The target is a uracil-DNA glycosylase-like domain-containing protein from Candidatus Woesearchaeota.

Target sequence: MKKESKMNNKLLLIGGYPKGYEEPFHTKTPSGKILRGILKKNKIEAVLFDLWCNEKEENREKLSSKIKLKLLEYHKKGFILVALGRKVQRVLNNYSLPCNYLPHPASRNKNLVLDLEKGLRELNGKL

Starting binder: QSLVNAFRRILRRQRSRVDSPWDRLIIEAGEELLDEALDNDDEDPEDVESVFEEILRIVRELLRN

This is the structural model for those sequences.
């Protein structure tokens, strides 16, 4: 007897900016440690993505043409867009882009971090 | 330039006809790239050419055969 392969959803986890590092949610940042720890613990595959290059661009709350095209590319590939935090959610909503919301991984409220883990598990599976 | 004006006219026409937020997003990206091309007249020609390549991709996406 052979087990059927499971289909997991494709998740695009969207943050603000990389805080001077070369990738979104770098392991040396508190948010990166928390988020990547959750993904590893739960065996969740996801693409990590930032809307902005730095804090100045994040404060403008404007999406560059390059980021707009990348978001479209992920959408056409069937990725579920997940806003991590209220600022990211608000900016995507200003462009009328439907997205799921989950708490930011660096939240000081541990109940929100638990909600983040639960939400990632739910979005990753059909359930 | 007449090419920029042609692209801008195409994008503007499509903007009034689309009702998908994704199509609106790509039109806005195209309009921003055209504005960059006009603002950077003394930029490196290779940078300008790259901008026009992205605009062509956007136009092809919007015009679908």
């Amino acid at each position: 007897m052979k087990k059927e392969s499971k289909m997991n959803n494709k998740l695009l986890l969207i943050g603000g900016y990389p805080k001077g590092y070369e990738e979104p949610f770098h392991t040396k940042t508190p948010s990166g440690k928390i988020l990547r720890g959750i993904l590893k613990k739960n065996k969740i595959e996801a693409v990590l993505f930032d809307l902005w290059c730095n804090e100045k661009e994040e404060n403008r709350e404007k999406l560059s043409s390059k980021i707009k095209l990348k978001l479209l590319e992920y959408h056409k590939k069937g990725f579920i867009l997940v806003a991590l935090g209220r600022k990211v959610q608000r900016v995507l909503n200003n462009y009328s882009l439907p997205c799921n919301y989950l708490p930011h991984p660096a939240s000081r409220n541990k109940n929100l971090v638990l909600d983040l883990e639960k939400g990632l598990r739910e979005l990753n599976g059909k359930l | 330039q007449s090419l920029v004006n042609a692209f801008r006219r195409i994008l503007r026409r499509q903007r009034s006809r689309v009702d998908s937020p994704w199509d609106r997003l790509i039109i806005e990206a195209g309009e921003e790239l055209l504005d960059e091309a006009l603002d950077n007249d003394d930029e490196d020609p290779e940078d300008v050419e790259s901008v026009f390549e992205e605009i062509l991709r956007i136009v092809r996406e919007l015009l679908r055969n």

All structures and binding effects here are computed, and none has been tested at the bench.

## W22F/L33D

Each mutant is compared with the reference, the best design so far, which for now is the starting binder. On its second helix, W22 packs against target L71, L72, H75, L81 and L97 and hydrogen-bonds to H75, while L33 touches target S65. Will the target be bound less tightly after W22F/L33D?

Prediction: Yes, less tightly. No reliable binding pose emerges. Phenylalanine cannot make tryptophan's hydrogen bond, and aspartate puts a charge in place of a greasy contact. Either could be responsible.

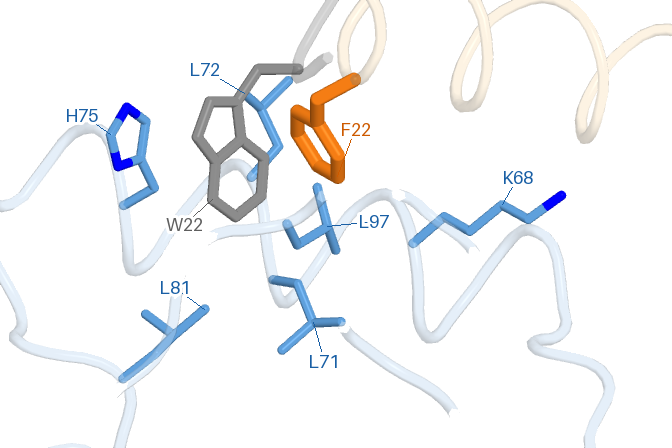
W22F laid onto the reference pose near target L72, H75 and L97, with the old side chain gray, the new one orange and target residues blue. Dashes in these pictures mark polar contacts in a single prediction; a bond that most other predictions lack is treated as absent in the text.

## E28M/E54W

Binder E28 forms a salt bridge with target K68, and E54, on the third helix, grazes target L69. Up, down or flat: how does E28M/E54W affect binding?

Prediction: Down. The model cannot place this mutant with confidence. Methionine gives up the charge pairing, and a bulky tryptophan may fit poorly at the edge of the interface.

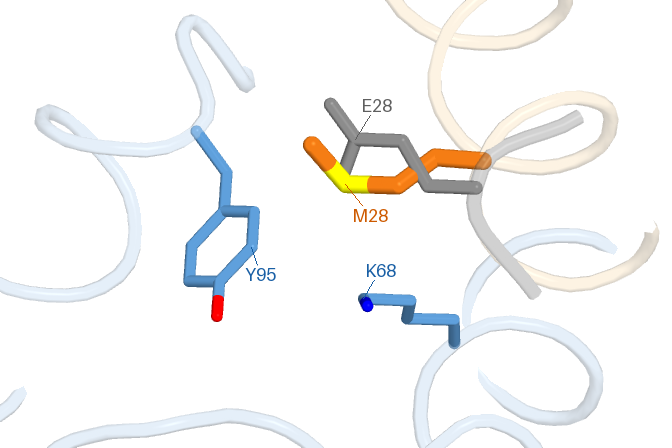
E28M with target K68 and Y95.

## W22Q/E54A

The same binder residues, W22 among the target's leucines and E54 just reaching L69, now get different replacements. Should I prioritize W22Q/E54A when choosing which binders to make?

Prediction: No, deprioritize it; binding falls. The pose is again uncertain. Polar glutamine is a poor match for a leucine-rich patch, making it the likelier cause, though it is not tested alone.

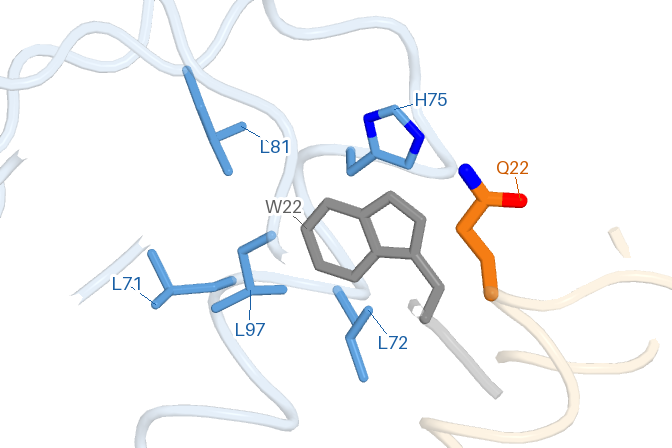
W22Q with target L71, L72, H75, L81 and L97.

## D19T/P21R/N65Q

Binder P21 rests against target S96, while the loop residues D19 and N65 have no steady partner. Is binding lower or higher after D19T/P21R/N65Q?

Prediction: Lower. No convincing complex forms, and the contacts offer little explanation. Aspartate and proline often stabilize the start of a helix, so replacing both might loosen the second helix.

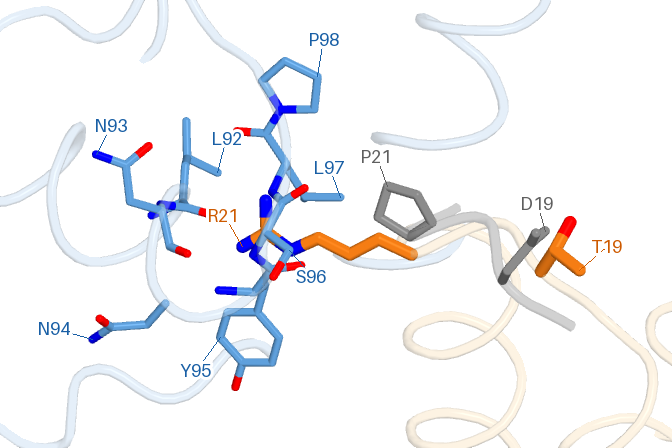
P21R and D19T laid onto the reference pose near target Y95, S96 and L97.

## P21Y/W22V/I26S

Binder I26 packs on target L69 and L72, next to the contacts of W22 with the leucine patch and P21 with S96. Will the target be bound less tightly after P21Y/W22V/I26S?

Prediction: Yes, less tightly. The mutant finds no dependable pose. Valine and serine together remove much of the nonpolar surface facing target L72, which plausibly weakens the packing.

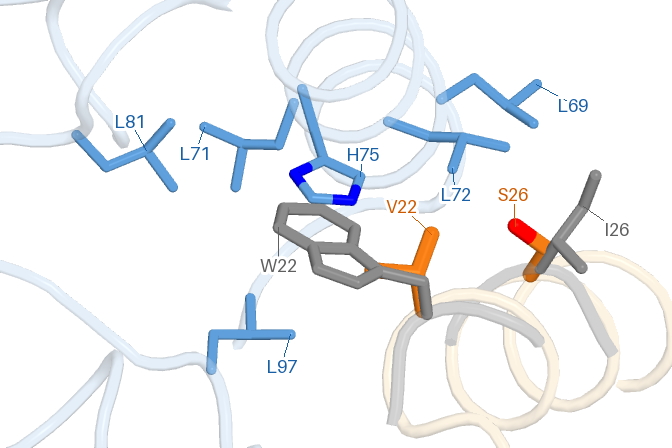
W22V and I26S laid onto the reference pose near target L69, L72 and H75.

## L25Y/E28Q/E61D

Binder L25 lies against target K68, Y95 and L97, while E28 and E61 form salt bridges with target K68 and K76, respectively. Does L25Y/E28Q/E61D send binding up, down or leave it flat?

Prediction: Down. Its placement is unreliable. Glutamine removes one charge, aspartate shortens the reach of another, and tyrosine may crowd its neighbors, but their effects cannot be separated.

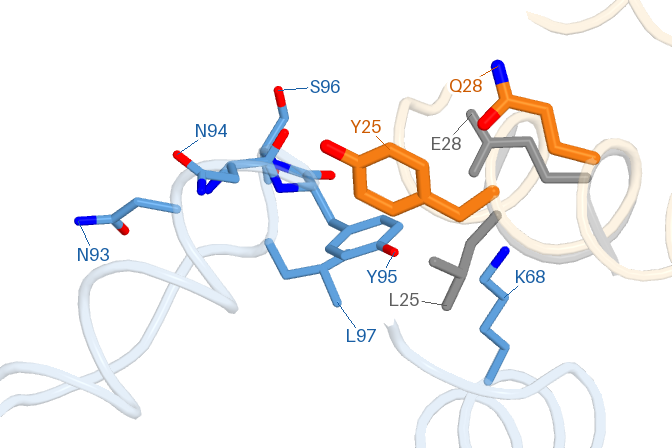
L25Y and E28Q laid onto the reference pose near target K68, Y95 and L97.

## N5E/W22I/A29T

Binder A29 packs on target S65, K68 and L69, and W22 sits among the leucines beside target H75. N5, on the first helix, has no lasting contact. Should I prioritize N5E/W22I/A29T?

Prediction: Yes, prioritize it; binding rises, and this becomes the reference. I22 packs on target L72 and H75, T29 packs on S65 and L69, and E5 stays clear.

The binder also shifts. Its L25 and L62 gain target L72, and E36 hydrogen-bonds to target S65. Binder P21, L25 and I26 lose their packing on target S96, K68 and L69, respectively. A smaller but still hydrophobic residue at 22 may let the helices settle better, although the credit belongs to the three mutations together.

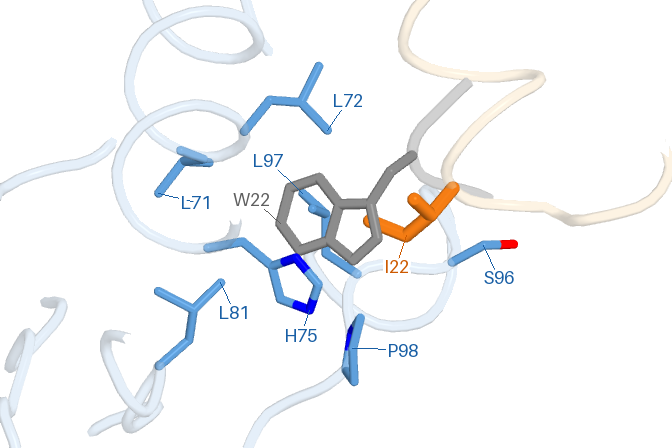
W22I with target L72, H75, L97 and P98.

## P21R/L62I/N65Q

In the shifted pose, binder P21 only brushes target S96, L62 packs on target L72, E73 and K76, and N65 has no steady contact. Is binding lower or higher after P21R/L62I/N65Q?

Prediction: Lower. The model settles on no trustworthy pose. Two of these mutations are conservative, and the contacts do not explain the loss.

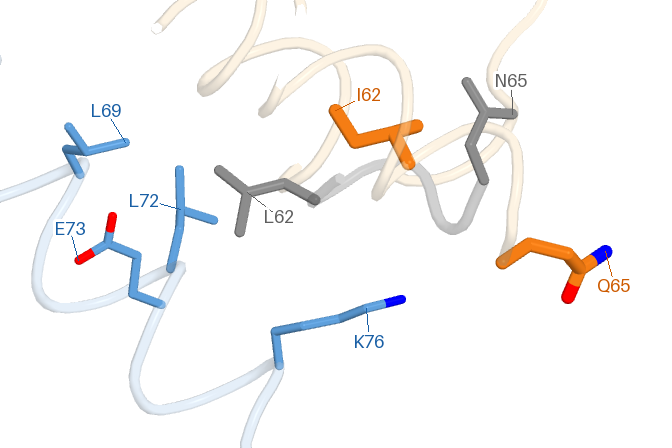
L62I and N65Q laid onto the reference pose near target L72, E73 and K76.

## L11F/L62I

Binder L11 sits on the first helix with no steady target contact, and L62 lies against target L72, E73 and K76. Will the target be bound less tightly after L11F/L62I?

Prediction: No, more tightly, and both mutations carry forward. I62 keeps target E73 and K76 and trades L72 for L69. Target K76 also gains a salt bridge from binder D23 and packing from I26, while binder L25 moves from target L97 to S96. F11 makes no steady contact, so any contribution is probably through the packing of the binder's own helices.

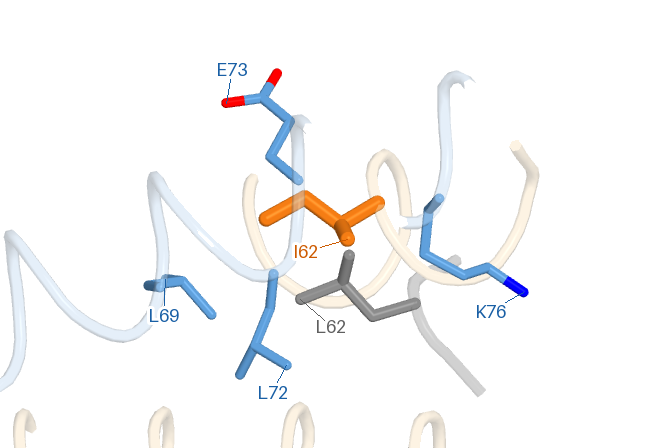
L62I with target L69, L72, E73 and K76.

## P21R/N65Q

Binder P21 now has no steady partner, and the terminal N65 leans on target K76. Up, down or flat: what does P21R/N65Q do to binding?

Prediction: Up, giving a new reference. R21 hydrogen-bonds to the backbone of target S96, and Q65 packs on both K76 and K77. Longer side chains seem to extend the interface at its edges.

This design differs from the unfavorable P21R/L62I/N65Q mutant only by L11F. A residue outside the interface can evidently decide whether other mutations pay off in the model.

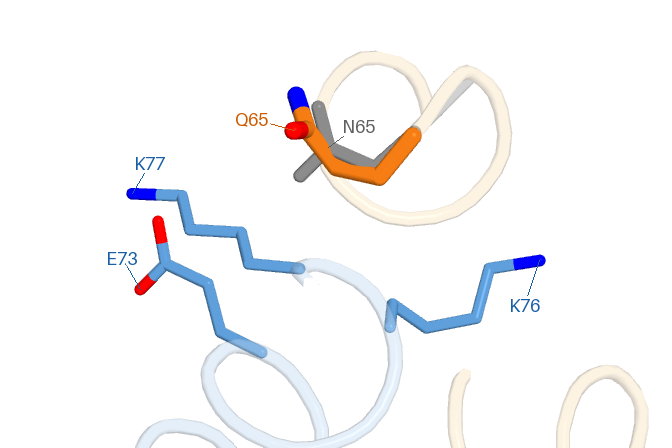
N65Q with target E73, K76 and K77.

## I26V/L63P

Binder I26 packs on target L72 and K76, and L63, late in the third helix, barely reaches K76. Should I prioritize I26V/L63P?

Prediction: No, deprioritize it; binding falls sharply. V26 keeps only target L72, and P63 has no steady contact. Binder I62 loses target L69 and E73, and Q65 loses K76. Binder I55 and I58 take up L69, but E54 comes near the like-charged target E73. Proline probably distorts the end of the helix, while valine may be too short to reach K76.

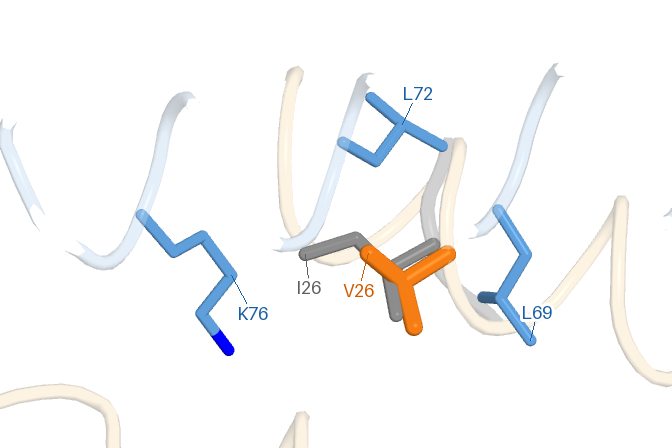
I26V with target L69, L72 and K76.

## R21Q/I22F

Binder R21 bonds to the backbone of target S96, and I22 now packs on target H75, K76 and P98. Is binding lower or higher after R21Q/I22F?

Prediction: Much lower. Q21 has no steady contact. F22 retains target H75 and P98, but both it and binder I26 lose K76. Glutamine may be too short for the backbone bond, and the ring may nudge the helix away from K76.

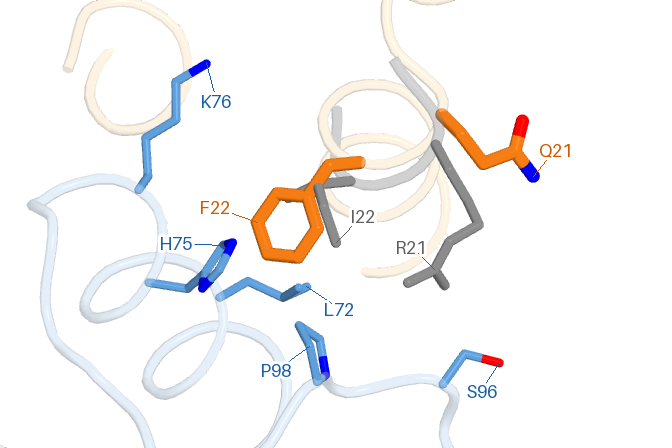
I22F and R21Q with target H75, K76, S96 and P98.

## E32K/L33K/L63M

Binder E32 hydrogen-bonds to target S65 and pairs with K68, L33 packs on target S65 and K66, and L63 skims K76. Will the target be bound less tightly after E32K/L33K/L63M?

Prediction: Yes, far less tightly. No credible pose remains. The likely cause is repulsion, since the mutant swaps a salt bridge and a nonpolar contact for positive charges facing target K66 and K68.

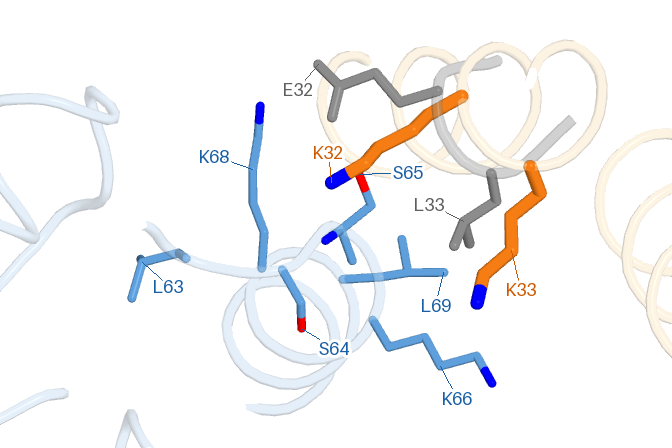
L33K and E32K laid onto the reference pose near target S65, K66 and K68.

## I22M/L25I

Binder I22 contacts target H75, K76 and P98, and L25 packs on target L72. Is binding up, down or flat with I22M/L25I?

Prediction: Down, by a lot. M22 packs on target L72 and H75 but gives up K76 and P98. I25 keeps L72, yet binder R21 loses its bond to target S96. Both mutations preserve hydrophobicity, which suggests that side-chain shape matters here too.

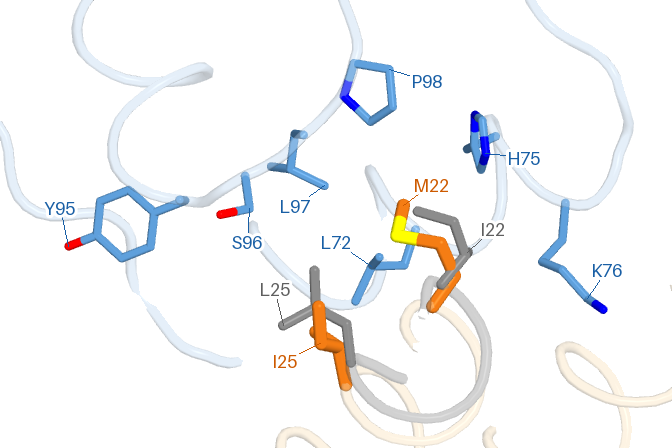
I22M and L25I with target L72, H75, K76, S96 and P98.

## D35E/L38A/V51R

Binder D35 and L38 lie on the second helix and V51 on the third, none in steady contact with the target. Should I prioritize D35E/L38A/V51R?

Prediction: Yes, prioritize it; binding rises, and the reference takes all three. The new residues also stay off the target, so contacts do not explain the gain. Glutamate, alanine and arginine all suit helices and might steady the fold.

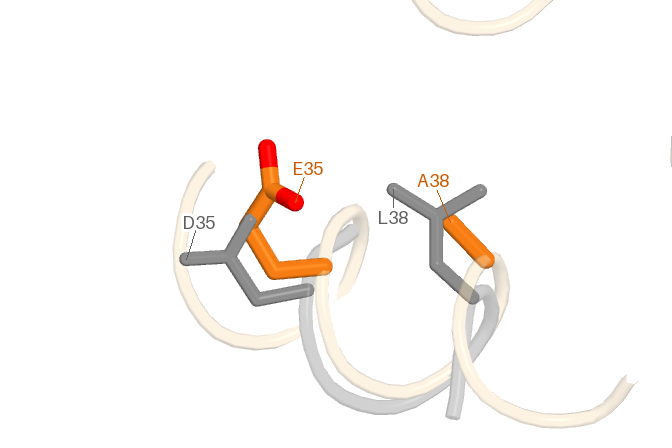
D35E and L38A, with no target residue close enough to draw.

## R15K/D41P

Binder R15, on the first helix, and D41, in the loop after the second, both lack a steady target partner. Is binding lower or higher after R15K/D41P?

Prediction: Higher, so the reference is updated. Neither new residue engages the target. Proline may stiffen the loop, but the contacts give no evidence for a cause.

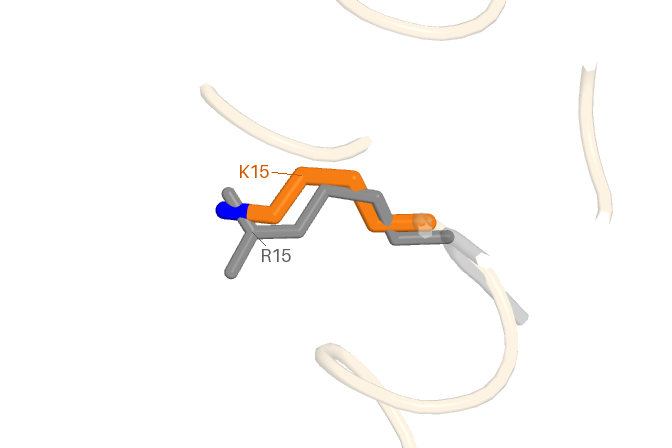
R15K, with no target residue close enough to draw.

## A6I/R13E/D47E

Binder A6 and R13 belong to the first helix and D47 to the third, and none holds a contact with the target. Will the target be bound less tightly after A6I/R13E/D47E?

Prediction: No, about equally tightly, and the reference stays. The replacements remain outside the interface, which may be why they are tolerated. Binder I22 loses its packing on target K76 at no clear cost.

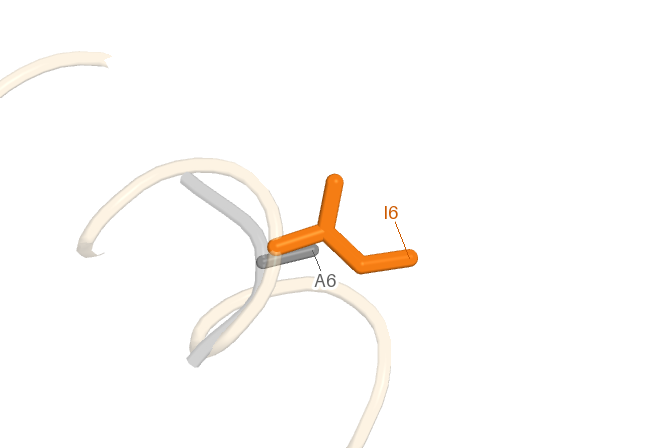
A6I, with no target residue close enough to draw.

## I26L/E36Y/L63R

Binder I26 packs on target L72 and K76, E36 hydrogen-bonds to target S65, and L63 lightly touches K76. Up, down or flat: how does I26L/E36Y/L63R affect binding?

Prediction: Down, steeply. The model offers no reliable pose. Leucine reshapes a central contact, tyrosine removes an acid near the target's lysines, and arginine adds positive charge beside K76. Any of these could contribute.

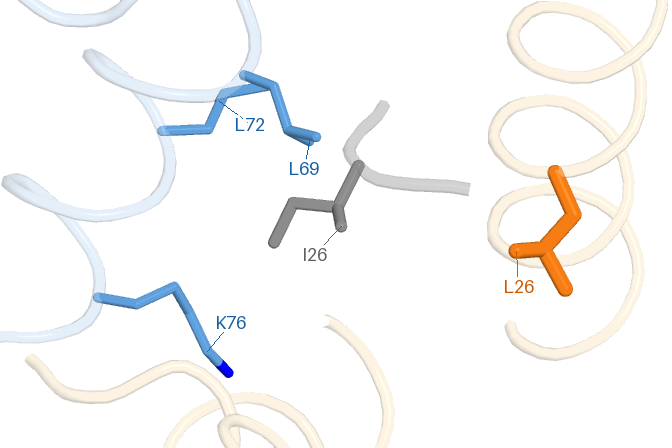
I26L laid onto the reference pose near target L69, L72 and K76.

## What the target wants

The best design overall carries N5E/L11F/R15K/P21R/W22I/A29T/D35E/L38A/D41P/V51R/L62I/N65Q. It is predicted to bind far better than the starting binder, with a confidently modeled interface.

Final binder: QSLVEAFRRIFRRQKSRVDSRIDRLIIETGEELLEEAADNPDEDPEDVESRFEEILRIVREILRQ

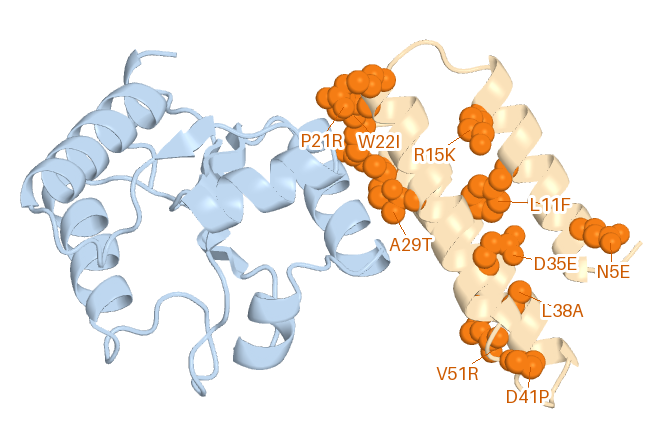
The final complex, with the target pale blue, the binder pale orange and side chains that differ from the start as orange spheres.

The predictions favor a hydrophobic stripe laid along the target helix from S65 to K77. Binder I22, L25 and I26 cover target L72, H75, K76 and nearby S96 and P98, T29 and L33 pack around target S65 to L69, and I62 adds support from the third helix. Isoleucine fares best at 22 and 26, though every alternative comes with other mutations.

Around that stripe, the models favor acids that complement the target: D23 for K76, E32 for K68 and S65, and E36 for S65. Long polar side chains suit the edges, with R21 reaching the backbone of target S96 and Q65 resting on K76 and K77. Away from the interface, F11 is worth keeping, as are the accepted helix and loop mutations.

The predictions argue against positive charges facing the target's lysines, polar replacements at 22 or 26, proline within the third helix, and assuming that one hydrophobic residue can stand in for another.